Engineer: How does a helical binder cover a surface where leucines and tyrosines lie among charged side chains, without leaving polar groups short of partners? That is the problem at this site on a SnoaL-like domain-containing protein from Enterococcus.

The target sequence: MIEKERARRIADEVVTYFLSHDCTDITSQMTFKEVGFTAKVCGPCPERPADLEHFIDMLNTPRDITLENYYVELLGGHQTIHEEKDYYLLGLMIDEATIVFEDDFLTVHLFRKTYGQGN

The starting design, a 91-residue minibinder: SEEEERRRELERKAVQTLRALYVLAEKDGSVEAIKELAKLSFRQKSEEELEMLYEVIEDAMEEEEDPDIYEFLEEMREVAEEVMREREEEQ

The predicted pose of the binder on its target:
């Protein structure tokens, strides 16, 4: 339950990025598997976001479970992204992020591993 | 070379981690709480990752002009040094 809520929250924060760039026809697909959580957030985006490279950098912040837990549990990390730099905190929760902008269409793929997965 | 790219990747990751920590410090407002948090995080890093983090902190301190960010970096350096000392004593 808590893991699924965190995962849902991550996808919602990416939706927020789309909305902040006036990308309003958004598809969000979430898949929960044994190995982990994947999300695909995509939609038409009339102009390439000017801050896209910075967004990619922030989402690629190395995942850190200790910092993630602090953010979620002590600071009420259930809150919506309020500032651009808050995307560094989102990156702490994600193992892989791939962002593609082609033909006025923005796609964000996320992967978050489930800990306790066997070899 | 592959080794140079691997080192740049380690360096980039250290910078990103420090930026995330600074964002948390700004939200919390307590340097002492962030130092304890950073200590727990740094303990999970490999020797190579921790050494790179220390180098990045010192390099950033040489260039930093904002006194609040400089103070944050000093505290992160102290934490990294403490973790390094703990590892030496356990060996």
């Amino acid at each position: 339950m808590i893991e699924k809520e965190r995962a849902r929250r991550i996808a919602d924060e990416v939706v927020t990025y789309f909305l902040s760039h006036d990308c309003t026809d958004i598809t969000s697909q979430m898949t929960f598997k044994e190995v982990g959580f994947t999300a695909k957030v995509c939609g038409p985006c009339p102009e390439r976001p000017a801050d896209l490279e910075h967004f990619i950098d922030m989402l690629n912040t190395p995942r850190d479970i200790t910092l993630e837990n602090y953010y979620v549990e002590l600071l009420g990390g259930h809150q919506t992204i309020h500032e651009e730099k808050d995307y560094y905190l989102l990156g702490l929760m994600i193992d892989e992020a791939t962002i593609v902008f082609e033909d006025d269409f923005l796609t964000v793929h996320l992967f978050r591993k489930t800990y306790g997965q066997g070899n | 070379s592959e080794e140079e790219e691997r080192r740049r990747e380690l360096e980039r990751k250290a910078v990103q981690t420090l930026r995330a920590l600074y964002v948390l410090a700004e939200k919390d407002g307590s340097v002492e709480a962030i130092k304890e948090l950073a200590k727990l995080s740094f303990r999970q890093k490999s020797e190579e990752e921790l050494e790179m983090l220390y180098e990045v902190i010192e390099d950033a301190m040489e260039e930093e002009e904002d006194p609040d960010i400089y103070e944050f970096l000093e505290e992160m350096r102290e934490v990294a040094e403490e973790v390094m000392r703990e590892r030496e004593e356990e060996q």

Analyst: The binder meets it with two helices. Helix 1 runs past the target's D57 and P62 to K85, D86, Y88 and L89, while helix 2 lies by D64, T66, L67 and Y70. All structures and binding effects here are computed predictions, not measurements.

Engineer: What does E2P do, at the start of the binder's helix 1?

Analyst: It is predicted to be neutral, so the parent sequence, the best design so far, is unchanged. Neither residue makes a lasting contact with the target, and a helix's first turn usually tolerates proline.

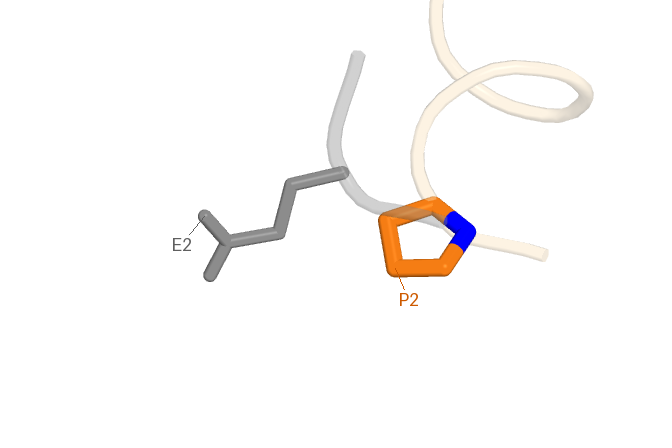
E2P, with no target residue near enough to draw; close-ups show old side chains in gray, new ones in orange and target residues in blue. Throughout, dashed lines are the polar contacts of just the one model drawn; the discussion ignores those that don't recur across predictions.

Engineer: And K45G, in a binder loop?

Analyst: That is predicted to be strongly deleterious. The lysine only grazes the target's D64, yet with glycine no reliable bound arrangement emerges. So light a contact hardly explains this, though added loop flexibility may contribute.

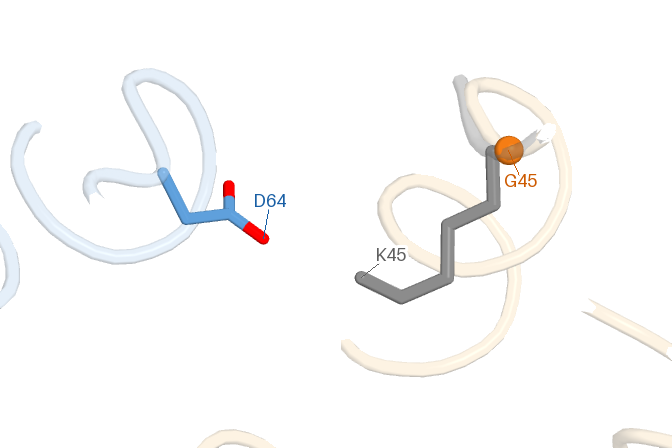
K45G beside the target's D64.

Engineer: How does D28A fare, on helix 1?

Analyst: The mutation is predicted to be beneficial and enters the parent sequence. The aspartate hydrogen-bonds to the target's Y70, whereas alanine just brushes it. Perhaps that bond does not repay the cost of drawing a carboxylate out of water, and alanine also suits a helix better.

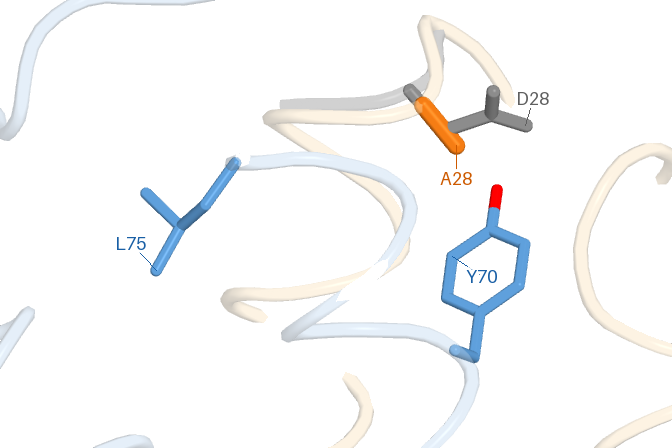
D28A with the target's Y70 and L75.

Engineer: What about A20W with L24Y, both on helix 1?

Analyst: Together they are predicted to be strongly deleterious. In the parent sequence, A20 rests against the target's L92, and L24 nestles among its L67, Y71 and L89. The variant has no dependable placement on the target. Large rings plausibly overfill this hydrophobic patch, but neither can be blamed individually.

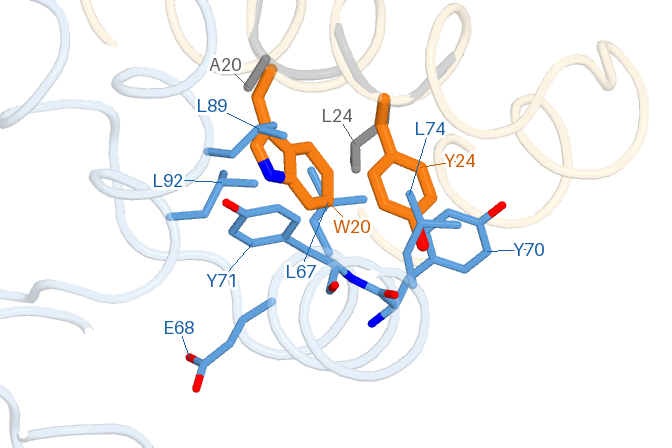
A20W and L24Y, laid onto the earlier design's pose, with target residues including L67, Y71, L89 and L92.

Engineer: Suppose R19K on helix 1 is combined with L37P on helix 2?

Analyst: This pair is predicted to be beneficial, and both join D28A in the parent sequence. Lysine stays against the target's Y88 but lacks arginine's hydrogen bond to it. Proline keeps leucine's contact with the target's Y70 and gives up T66 and L67. Meanwhile, the binder's A20 reaches Y88, its L40 meets T66, and its A33 backbone hydrogen-bonds to Y70. The helices may seat better, although the credit cannot be divided between the mutations.

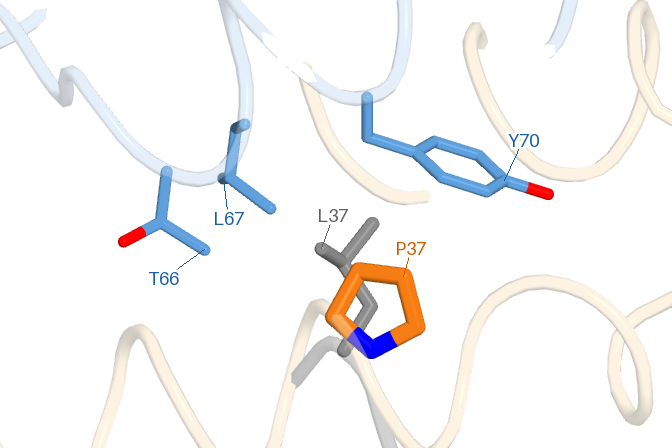
L37P with the target's T66, L67 and Y70.

Engineer: What comes of K13F on helix 1 with S41H on helix 2?

Analyst: The combination is predicted to be strongly deleterious. Phenylalanine lies against the target's P62, as lysine does. Histidine retains serine's hydrogen bond to the target's D64 and its contact with L67, while also pressing against D64. Crowding is possible, but the contacts alone do not account for the loss.

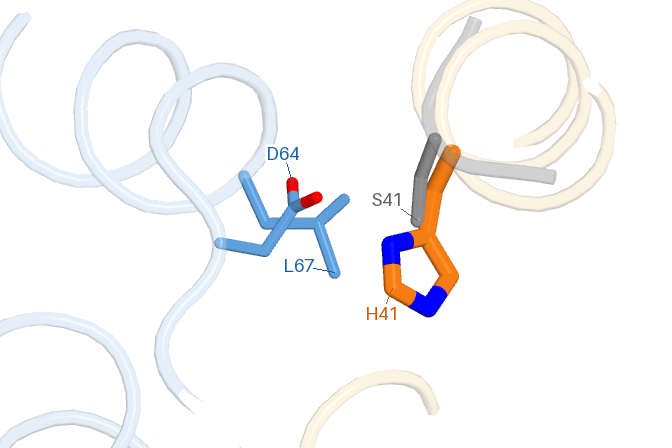
S41H with the target's D64 and L67.

Engineer: And K13Q by itself?

Analyst: Predicted to be neutral, so the lysine stays. Glutamine also leans on the target's P62, which suggests that this contact needs no positive charge.

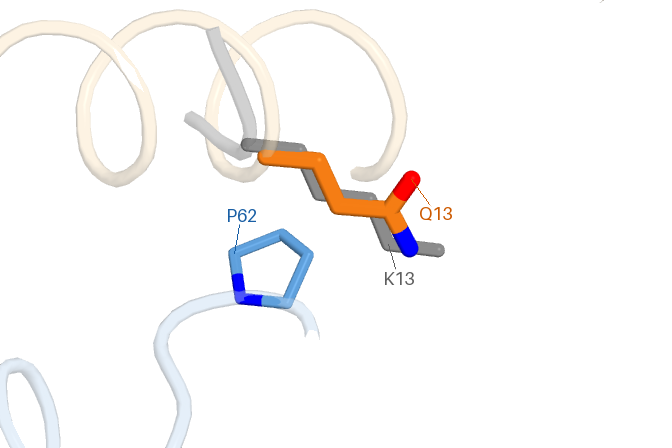
K13Q beside the target's P62.

Engineer: Does L21I on helix 1 make a difference?

Analyst: It too is predicted to be neutral and is not carried forward. Both isomers touch the target's L67, so this hydrophobic contact apparently accepts either branching pattern.

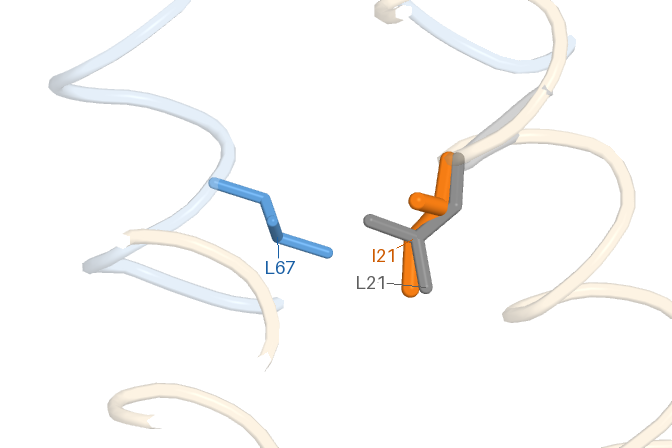
L21I beside the target's L67.

Engineer: What happens with K27I, near the end of helix 1?

Analyst: A strongly deleterious effect is predicted. Lysine forms a salt bridge with the target's D86 and lies along L89, while isoleucine loses both and touches the target's Y71 instead. Lysine probably fits because its hydrocarbon stem can cover a leucine while its charged tip reaches an acid.

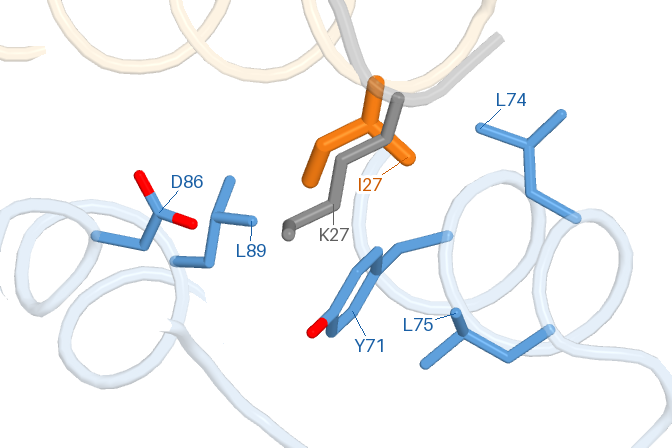
K27I with target residues including Y71, D86 and L89.

Engineer: How about K13L with S41L?

Analyst: This variant is predicted to be strongly deleterious. The leucine at 13 still meets the target's P62. The one at 41 touches the target's D64 and L67 but cannot make serine's hydrogen bond, and the binder's A20 loses the target's Y88. Both variants that enlarge S41 fare badly, hinting at limited room, but each also puts a hydrophobic residue at 13, so the cause stays open.

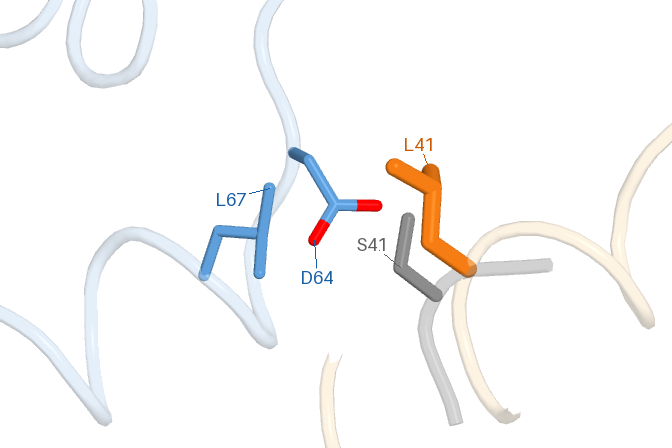
S41L with the target's D64 and L67.

Engineer: What is the effect of Q16W, on helix 1?

Analyst: It is predicted to be deleterious. Glutamine hydrogen-bonds to both the side chain and backbone of the target's D57, and sits against T61 and P62. Tryptophan spreads over those residues plus N60 and Y88, but makes neither bond. Broader coverage seems a poor exchange for well-matched polar partners.

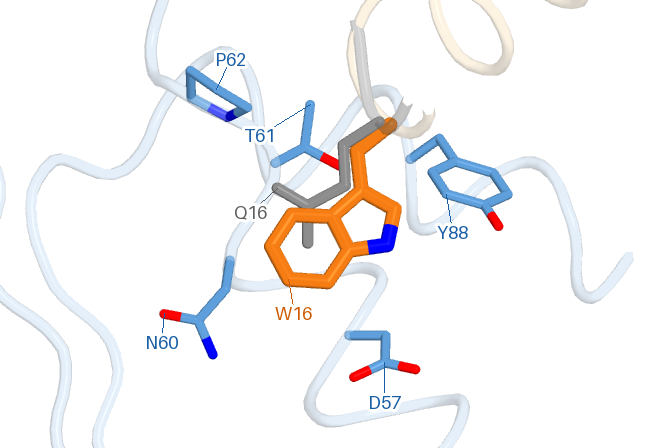
Q16W with the target's D57, N60, T61, P62 and Y88.

Engineer: And E26D, farther along that helix?

Analyst: The prediction is neutral, and the parent sequence keeps glutamate. The shorter acid preserves the salt bridge to the target's K85, though it sits near the like-charged E83. The binder's V23 gains contact with the target's Y88, while its Q16 loses the bond to the D57 backbone. These small shifts may cancel.

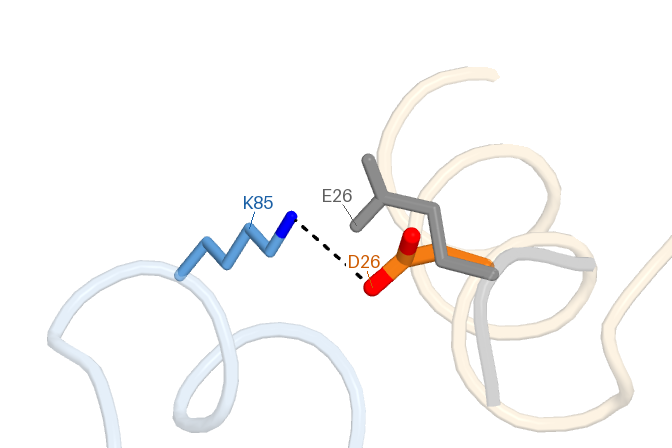
E26D beside the target's K85.

Engineer: What does V23F do, also on helix 1?

Analyst: It is predicted to be strongly deleterious. Valine fits against the target's K85 and L89, whereas phenylalanine keeps K85 and trades L89 for Y88. The binder's A20 also loses Y88, and its K27 loses L89. The ring probably disturbs the seating of the helix on either side of it.

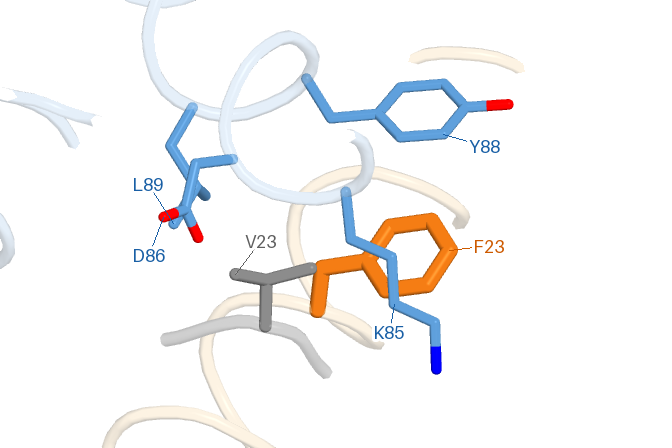
V23F with the target's K85, D86, Y88 and L89.

Engineer: What if K13Q comes with E5A, early in helix 1?

Analyst: The two are predicted to be neutral, and neither is kept. Position 5 has no stable target contact with either residue, and glutamine at 13 again touches the target's P62. The binder's Q16 loses its bond to the target's D57 backbone, so that particular bond seems dispensable.

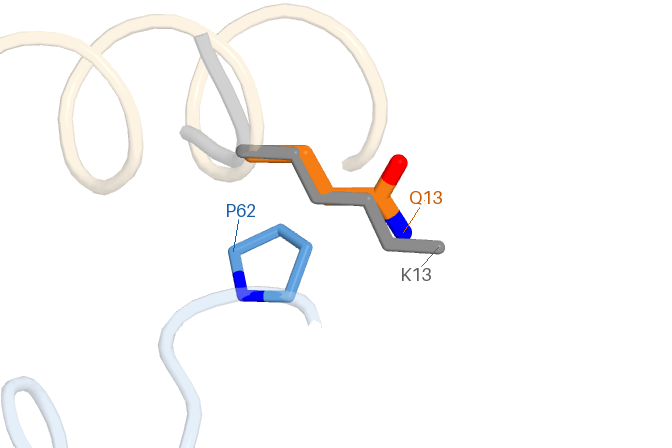
K13Q beside the target's P62.

Engineer: How does K19P with E26N turn out?

Analyst: That pairing is predicted to be deleterious. Proline still touches the target's Y88, but the binder's A20 no longer does, and asparagine forfeits the salt bridge to the target's K85. Proline may distort the middle of helix 1, the missing charge may matter, or both.

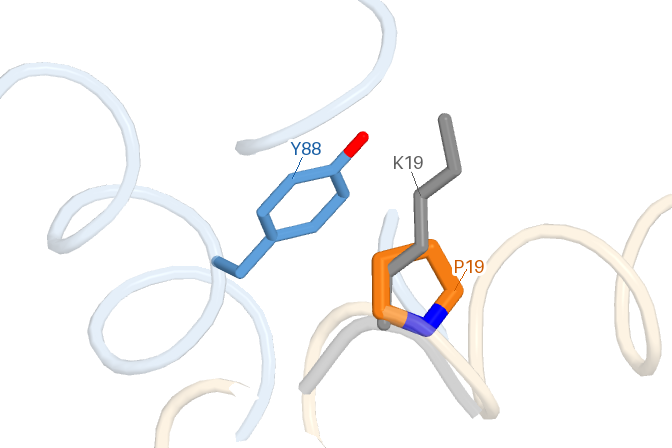
K19P beside the target's Y88.

Engineer: And I34R, on helix 2?

Analyst: Strongly deleterious is the prediction. Isoleucine lies against the target's Y70, while arginine finds no lasting partner. New contacts from the binder's V23 to the target's Y88, and from its K27 to L75, do not compensate. The tyrosine ring appears to favor a compact nonpolar neighbor here.

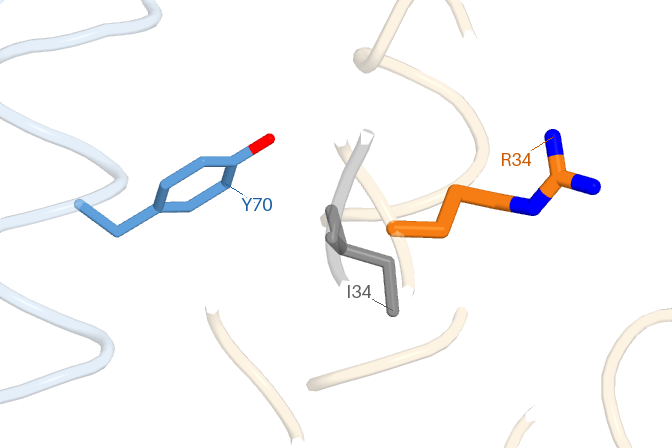
I34R beside the target's Y70.

Engineer: What about A20Y on helix 1 with A33V on helix 2?

Analyst: They are predicted to be strongly deleterious, and the model cannot place the variant with any certainty. In the parent sequence, A20 tucks against the target's Y88 and L92, and the A33 backbone bonds to its Y70. As with A20W, a large ring may not fit at 20, but neither mutation appears alone, and valine could also disturb helix 2.

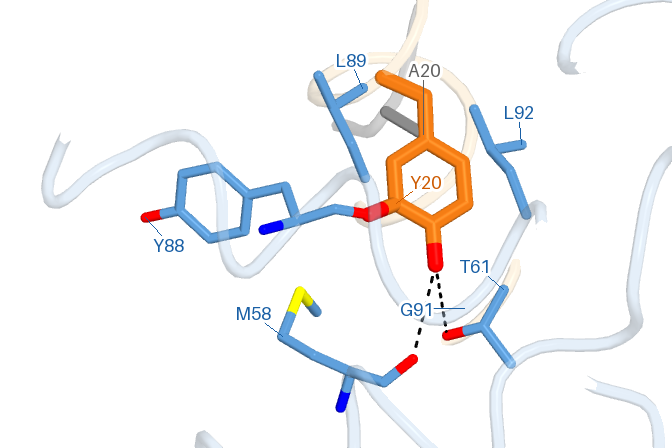
A20Y with target residues including Y88, L89 and L92.

Engineer: Which design comes out best overall?

Analyst: The one carrying R19K, D28A and L37P. It is predicted to bind better than the starting design, and its interface is modelled with confidence.

The final sequence: SEEEERRRELERKAVQTLKALYVLAEKAGSVEAIKEPAKLSFRQKSEEELEMLYEVIEDAMEEEEDPDIYEFLEEMREVAEEVMREREEEQ

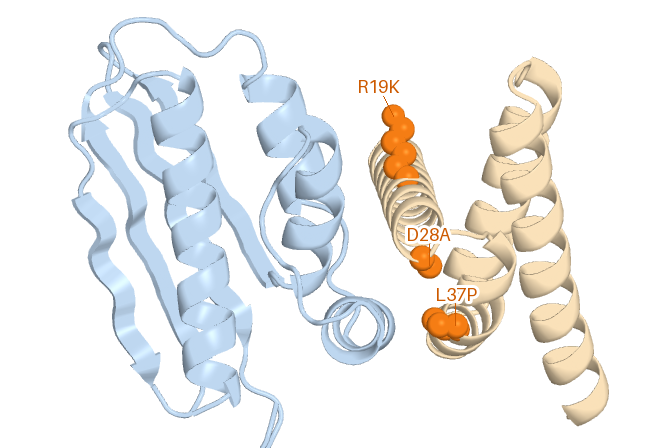
The final complex, with the target in pale blue, the binder in pale orange and side chains that differ from the start as orange spheres.

Engineer: So what does this target want from a binder?

Analyst: The predictions favor a close-fitting hydrophobic center of modestly sized side chains. On the binder, that means alanine at 20, valine at 23, leucine at 24, and leucine or isoleucine at 21, covering the target's L67, Y71, Y88, L89 and L92. Around the target's Y70, they favor isoleucine at 34 and alanine over aspartate at 28. Proline at 37 and lysine at 19 are supported only as a pair.

Around that center, they favor matched polar partners: the binder's Q16 for the target's D57, an acid at 26 for K85, lysine at 27 for D86 and, less certainly, serine at 41 for D64. Position 13 accepts lysine or glutamine, while the changes at 2 and 5 matter little.

The predictions argue against aromatic rings at 16 and 23, isoleucine at 27, arginine at 34 and glycine at 45. Evidence from paired mutations also counsels caution with bulk at 20, 24 and 41, hydrophobic residues at 13, and proline at 19.